User: What is the target, and where does the minibinder sit on it?

Model: The target is the regulatory protein MerR from Bacillales, possibly just one domain of it. The site is a mostly helical surface with adjoining loops.

User: Here is the target: MGPKKLANKFMISANTLRNYEAKELIPPAERSANGYRMYTERHEIYLACIQAMAPAFGMEVTTVVLHALQRNELEEALWVVREREVKLYEEKASLDQLVEELNSYADGSQAYDFNQRFRIHEVSRRTGVPKSAIRYWEKSGLFTTERDTDNEYRLYNESHLLKIKMIQILQSSVYSEETVKLKQSIARLEIQNLEQGIKVAERIRNHLNNTIKHQMIGLYYLHQLIRSLDI

And the starting binder: DKDKKRLILSWIDKKTGEIEEEELTPKEVVKKVKEISSNKKAIKLVKEFVKDVESGELDINSPYADFIVSDLVNLFIFGPDQ

Backbone model:
């Protein structure tokens, strides 16, 4: 199969196909008697695997896995995948806790003190997120802070903590228009609108639920590739 | 390996919608962002980020380093007015 036909079959650019070959994500193309590039069924199995894994695990993980398989290091590849699966589970567990917290605010069983203020050290301690990440998320427009009138230190509130926790839950997510729009929805959350917060948390849940389904599909194609390599 | 020397920059290509990803040194990150975006605020913030990484103010080995630089690019490229 020629380069154009293969690229069209997988709905990728010819440049993307050449980049995959250059990064050794797929085997080198074979040559026809006339010197034209020719791709085989094995190339199609590799591309199907990349296409299924990349949106679920990200391109970095996909690259590490494929390189490990090409070195005949099956166990290394499997443990890399397992680590990413564990991170997704941890994000799901964090979201469940966050939804429970939001519901307790909404039904009045826990007080939501939107007047409480924190300095960056306390925010970092409560979220486990480094101060530098918090500062850069603010600079990127995900939230804005007020300044203490006495000393000009940044002051954070409970809404900022909520936004930080939601963004942290998305840290393993592959970039897409959907995940960027989801982060923008988080940025637009208003401190007093608990109903809005619950709705955004459910959109995050739907995203994580879609991610685990895509990870299952990615694993199916990974297994097909592993079988084709007879390792 | 104690010393990570490269960042993973992930971004969405506006023309194709495809996920692009490159492993880049801090200096290469600034060059790449200028190639993929004309957004002056994004470029300025990435330059600040790279200075913080090179000075050690921000640990390149932090699990957040790749996410910060990618967030800076993608959020401004796909900003609220887009």
């Amino acid at each position: 199969m020629g380069p154009k036909k293969l690229a069209n079959k997988f709905m990728i650019s010819a440049n993307t196909l050449r980049n995959y070959e250059a990064k050794e994500l797929i085997p080198p193309a074979e040559r026809s008697a006339n010197g034209y590039r020719m791709y085989t069924e094995r190339h199609e199995i590799y591309l199907a695997c990349i296409q299924a894994m990349a949106p679920a695990f990200g391109m970095e993980v996909t690259t590490v896995v494929l390189h490990a398989l090409q070195r005949n290091e099956l166990e290394e590849a499997l443990w890399v995948v397992r680590e990413r699966e564990v991170k997704l589970y941890e994000e799901k567990a964090s979201l469940d806790q966050l939804v429970e917290e939001l519901n307790s605010y909404a039904d009045g069983s826990q007080a939501y003190d939107f007047n409480q203020r924190f300095r960056i050290h306390e925010v970092s301690r409560r979220t486990g997120v480094p101060k530098s990440a918090i500062r850069y998320w603010e600079k990127s427009g995900l939230f804005t802070t007020e300044r203490d009138t006495d000393n000009e230190y940044r002051l954070y509130n409970e809404s900022h903590l909520l936004k930080i926790k939601m963004i942290q839950i998305l840290q393993s997510s592959v970039y897409s228009e959907e995940t960027v729009k989801l982060k923008q929805s988080i940025a637009r959350l208003e401190i007093q609108n608990l109903e809005q917060g619950i709705k955004v948390a459910e959109r995050i849940r739907n995203h994580l639920n879609n991610t685990i389904k895509h990870q299952m599909i990615g694993l199916y194609y990974l297994h097909q590739l592993i079988r084709s390599l007879d390792i | 390996d104690k010393d990570k020397k490269r960042l993973i920059l992930s971004w969405i290509d506006k023309k194709t919608g495809e996920i692009e990803e490159e492993e880049l040194t801090p200096k290469e990150v600034v060059k790449k962002v200028k190639e993929i975006s004309s957004n002056k605020k994004a470029i300025k913030l990435v330059k600040e980020f790279v200075k913080d990484v090179e000075s050690g103010e921000l640990d390149i080995n932090s699990p957040y380093a790749d996410f910060i630089v990618s967030d800076l690019v993608n959020l401004f490229i796909f900003g609220p007015d887009q």

Model: The binder's second and third helices face target residues around Y136, while its third helix and strands reach the loop carrying target Y175. All structures and binding effects here are computed, not measured.

User: What does Y64V do to the binder?

Model: Predicted binding is greatly reduced. Y64, in the third helix, lies against target V129, P130, A133, W137 and Q171, whereas valine only grazes A133 and Q171. It is probably too short to cover this broad patch.

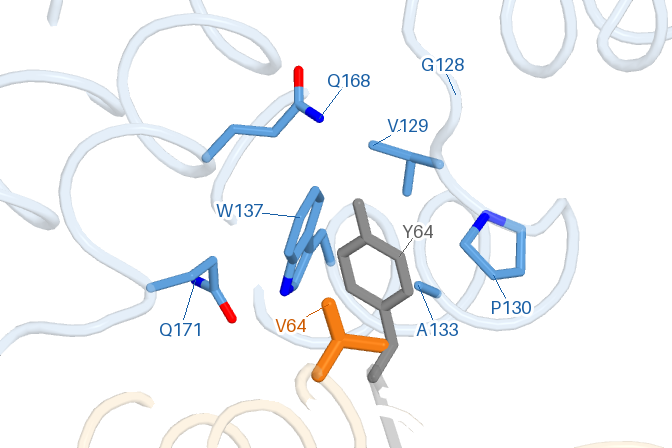
Y64V near target P130, A133 and W137, with the old side chain gray, the new one orange and target residues blue. Throughout, dashed lines are the polar contacts of just the one model drawn; the description keeps to bonds found in a majority of the models.

User: What about F49E?

Model: This mutant is expected to be a much weaker binder. F49, in the second helix, rests against target Y136 and shares a backbone hydrogen bond with it. With glutamate, no reliable pose emerges, plausibly because a charge replaces a nonpolar ring contact.

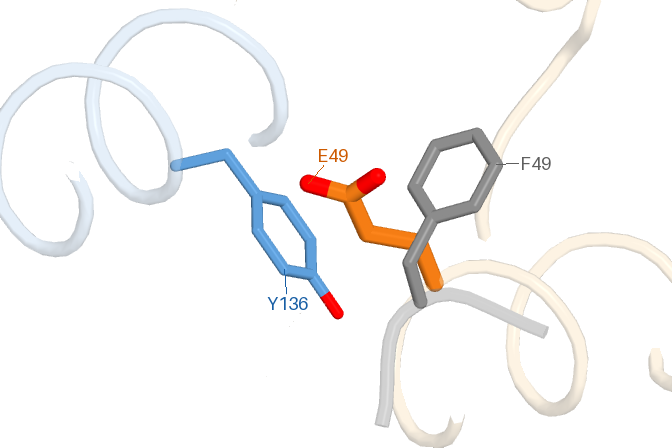
F49E beside target Y136, with the mutant laid onto the earlier pose.

User: And E18K?

Model: Predicted binding is improved, so this becomes the running best. E18, on the second strand, hydrogen-bonds to target T16, while lysine finds no lasting partner. Elsewhere, binder F67 gains contact with target Y175. The charge reversal may help, but the local contacts don't explain the gain.

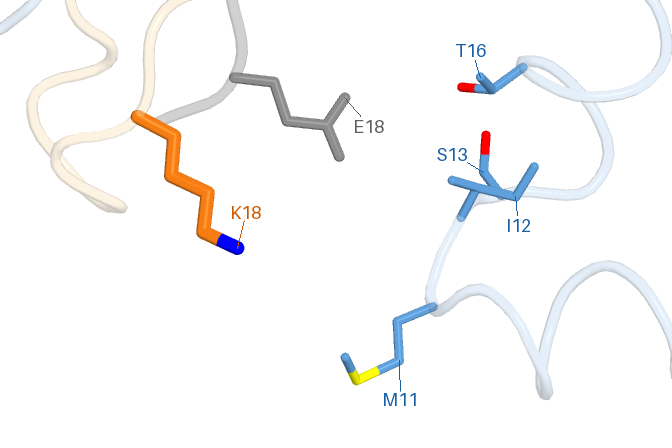
E18K near target S13 and T16.

User: How does E48K/F49I/F67I/L75R fare on that background?

Model: It is expected to bind far more weakly, and its placement is uncertain. In the running best, E48 forms a salt bridge with target K139, F49 meets Y136, F67 meets Q171 and Y175, and L75 touches L142. The swaps put like charges together, remove two rings and add charge at a nonpolar contact. None can be blamed individually.

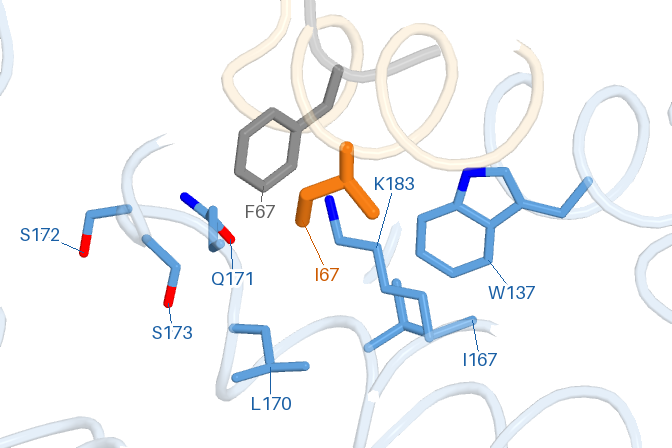
The F67I swap near target W137, I167 and Q171.

User: What happens with I12L/Y64N/D71S/L75D?

Model: Predicted binding falls sharply, with no dependable pose. The swaps alter I12's contact with target E177 and V180, remove the Y64 ring, and put a charge where L75 meets L142. Serine also cannot reproduce D71's salt bridge to target K183. Losing Y64 is a likely contributor, given Y64V, but these effects aren't separated.

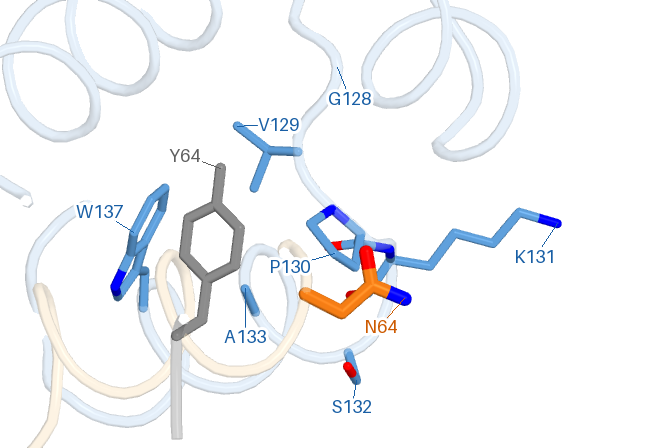
The Y64N swap near target P130, A133 and W137, laid onto the earlier pose.

User: What about F67W?

Model: Predicted binding is essentially unchanged, and F67 stays. In the third helix, phenylalanine touches target Q171 and Y175. Tryptophan keeps the Q171 contact and hydrogen-bonds to its backbone but loses Y175, apparently an even trade.

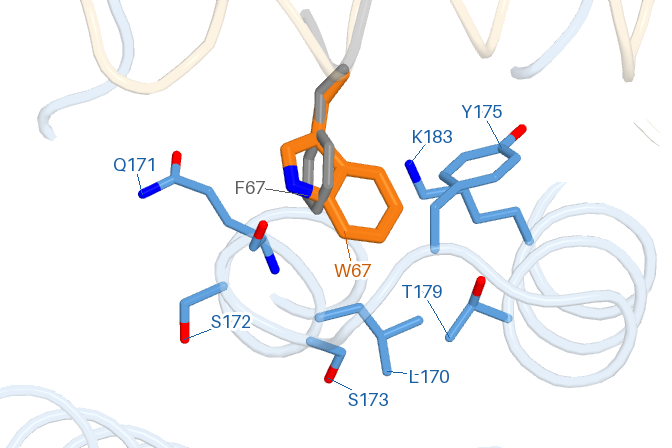
F67W near target Q171 and Y175.

User: And E48N?

Model: A much weaker binder is expected. Neutral asparagine gives up the second helix's salt bridge to target K139 and merely brushes Y136. Binder I12 and F76 also lose contacts. This suggests that the charge pair helps hold the binder in place.

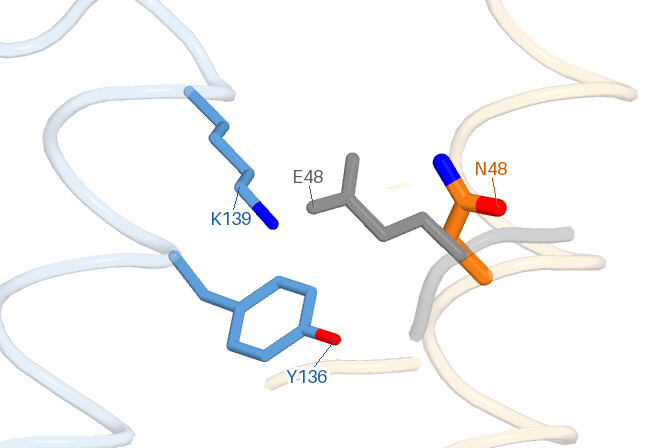
E48N beside target Y136 and K139.

User: What does N74M do?

Model: It greatly reduces predicted binding. N74, in the third helix, touches target Y175 and V180, but methionine retains only Y175. Binder I12, F67 and D71 each lose a contact too, so the longer side chain may unsettle its neighbours.

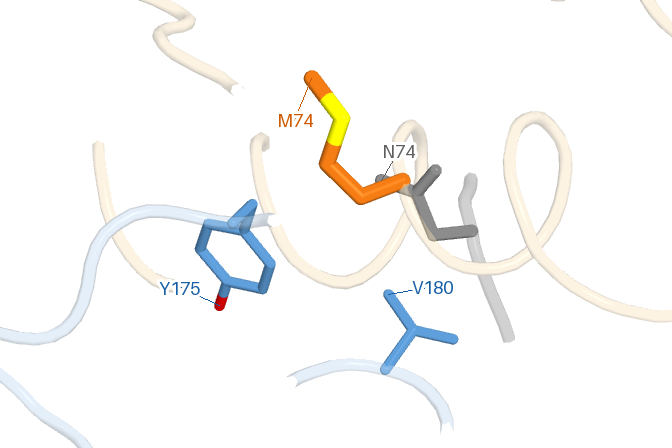
N74M beside target Y175 and V180.

User: How about F49W?

Model: This mutant is expected to be a weaker binder. Tryptophan keeps both of phenylalanine's interactions with target Y136. However, binder L58 loses Y136 and N74 loses V180, while F67 gains new partners. The larger ring may shift the fit, and together with F49E this suggests that both size and nonpolar character matter.

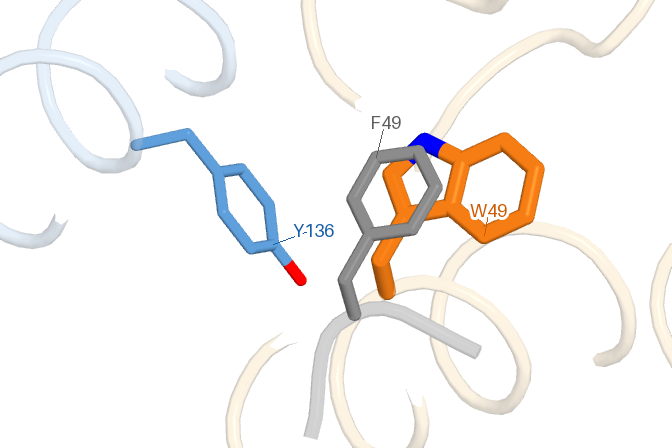
F49W beside target Y136.

User: And S10F?

Model: A stronger binder is expected, and S10F joins E18K in the running best. Both side chains touch target Y175 from the first strand, but phenylalanine probably covers more of its ring. Contacts also appear between binder I19 and target E177, E21 and M59, and P63 and Q171.

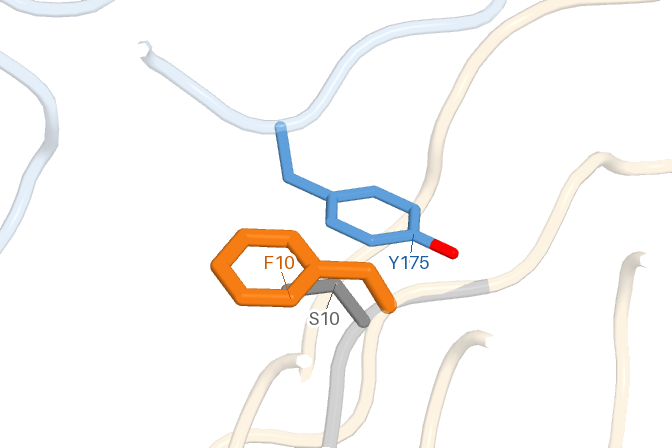
S10F beside target Y175.

User: What comes of D71W?

Model: Predicted binding is greatly reduced. D71, in the third helix, hydrogen-bonds to target Y175 and forms a salt bridge with K183. Tryptophan instead touches W137, S140, L142, I167 and K183, with a hydrogen bond to S140. That wider contact apparently cannot replace the lost polar pairings.

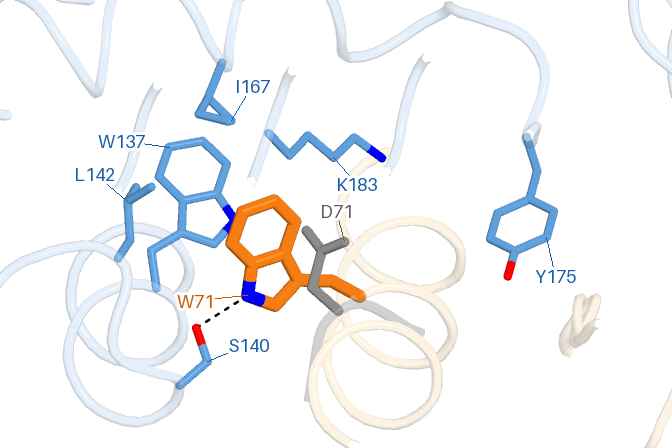
D71W among target W137, S140, Y175 and K183.

User: What about I12Y/P63Y/I68V/L75T?

Model: The combination is expected to bind much more weakly. Y12 loses I12's contact with target V180 and scarcely reaches E177, while T75 leaves L142 for Y175 and K183. Y63 makes hydrogen bonds to Q171 and S172, and V68 keeps A133 and Y136 while adding W137. The lost nonpolar contacts may outweigh these gains, though no swap is isolated.

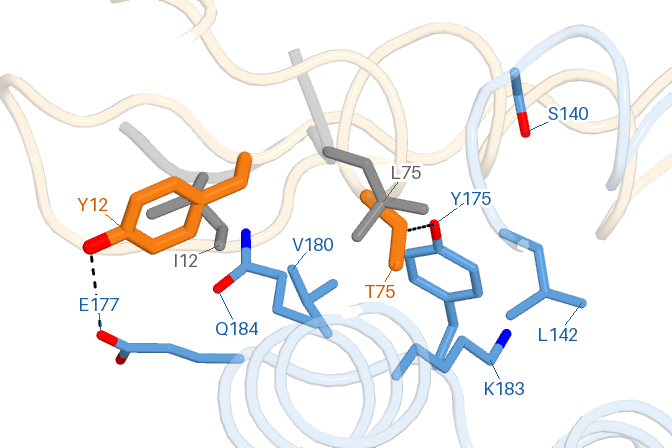
L75T and I12Y near target L142, Y175, E177 and V180.

User: And I19V?

Model: Predicted binding stays about the same, so I19 remains. On the second strand, isoleucine touches target Y175, S176 and E177, with a backbone hydrogen bond to E177. Valine keeps only S176, suggesting that the other contacts contribute little.

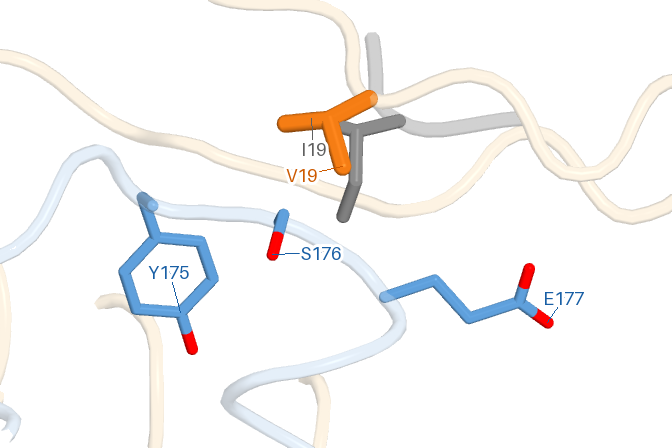
I19V beside target Y175, S176 and E177.

User: How does D13S/K44S/L58F/F76H fare?

Model: Predicted binding is improved, and all four swaps enter the running best. Positions 13 and 44 have no stable target contact before or after. The loop residue F58 meets target S132 and Y136 as leucine does, while H76 gives up F76's contact with S140. Binder I68 gains W137, and I12 loses E177. A ring at 58 may fit better, but the credit belongs to the group.

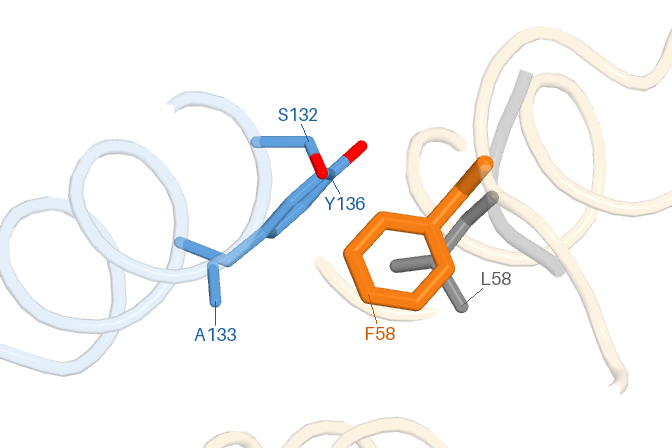
The L58F swap beside target S132, A133 and Y136.

User: What does N74W do?

Model: It is expected to weaken binding, so N74 is kept. Tryptophan touches target Y175 and V180 but lacks the hydrogen bond that asparagine now makes to Y175. Binder I19 also loses its Y175 contact and its hydrogen bond to E177. As with methionine, extra bulk seems to disturb nearby contacts.

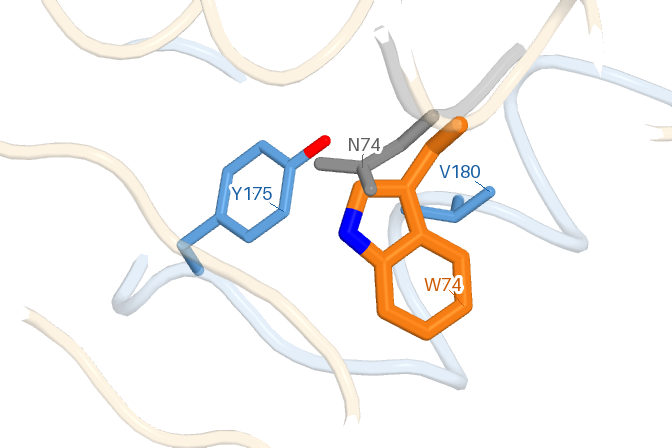
N74W beside target Y175 and V180.

User: Which design comes out best overall?

Model: The one carrying S10F/D13S/E18K/K44S/L58F/F76H. It is expected to be a much stronger binder than the start, and its interface is confidently modelled.

Its sequence is: DKDKKRLILFWISKKTGKIEEEELTPKEVVKKVKEISSNKKAISLVKEFVKDVESGEFDINSPYADFIVSDLVNLHIFGPDQ

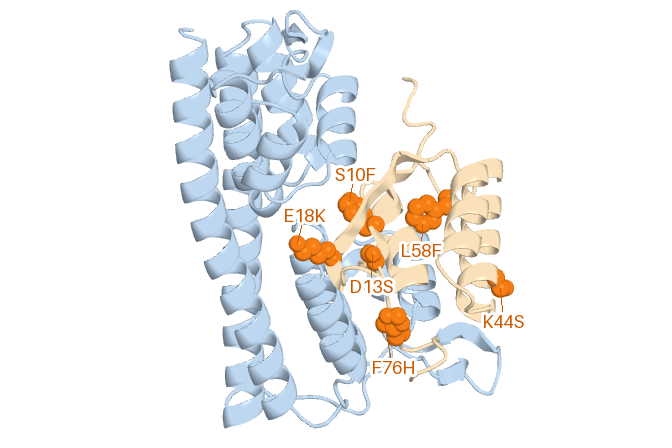
The final complex, with the target pale blue, the binder pale orange and side chains that differ from the start as orange spheres.

User: So what does this target want from a binder?

Model: The predictions favor aromatic rings at three binder positions: Y64 across the target's V129, P130, A133 and W137 patch, F49 against Y136, and F10 against Y175. They also favor acids at 48 and 71 to pair with target K139 and K183, and a compact, polar asparagine at 74. Lysine is preferred to glutamate at 18, for unclear reasons. F58 and the nonpolar contacts of I12, I68 and L75 belong to the best design, though none is tested alone. Position 67 tolerates tryptophan, and position 19 tolerates valine.

The predictions argue against shrinking Y64, charging or enlarging F49, removing either salt bridge, and adding bulk at 71 or 74.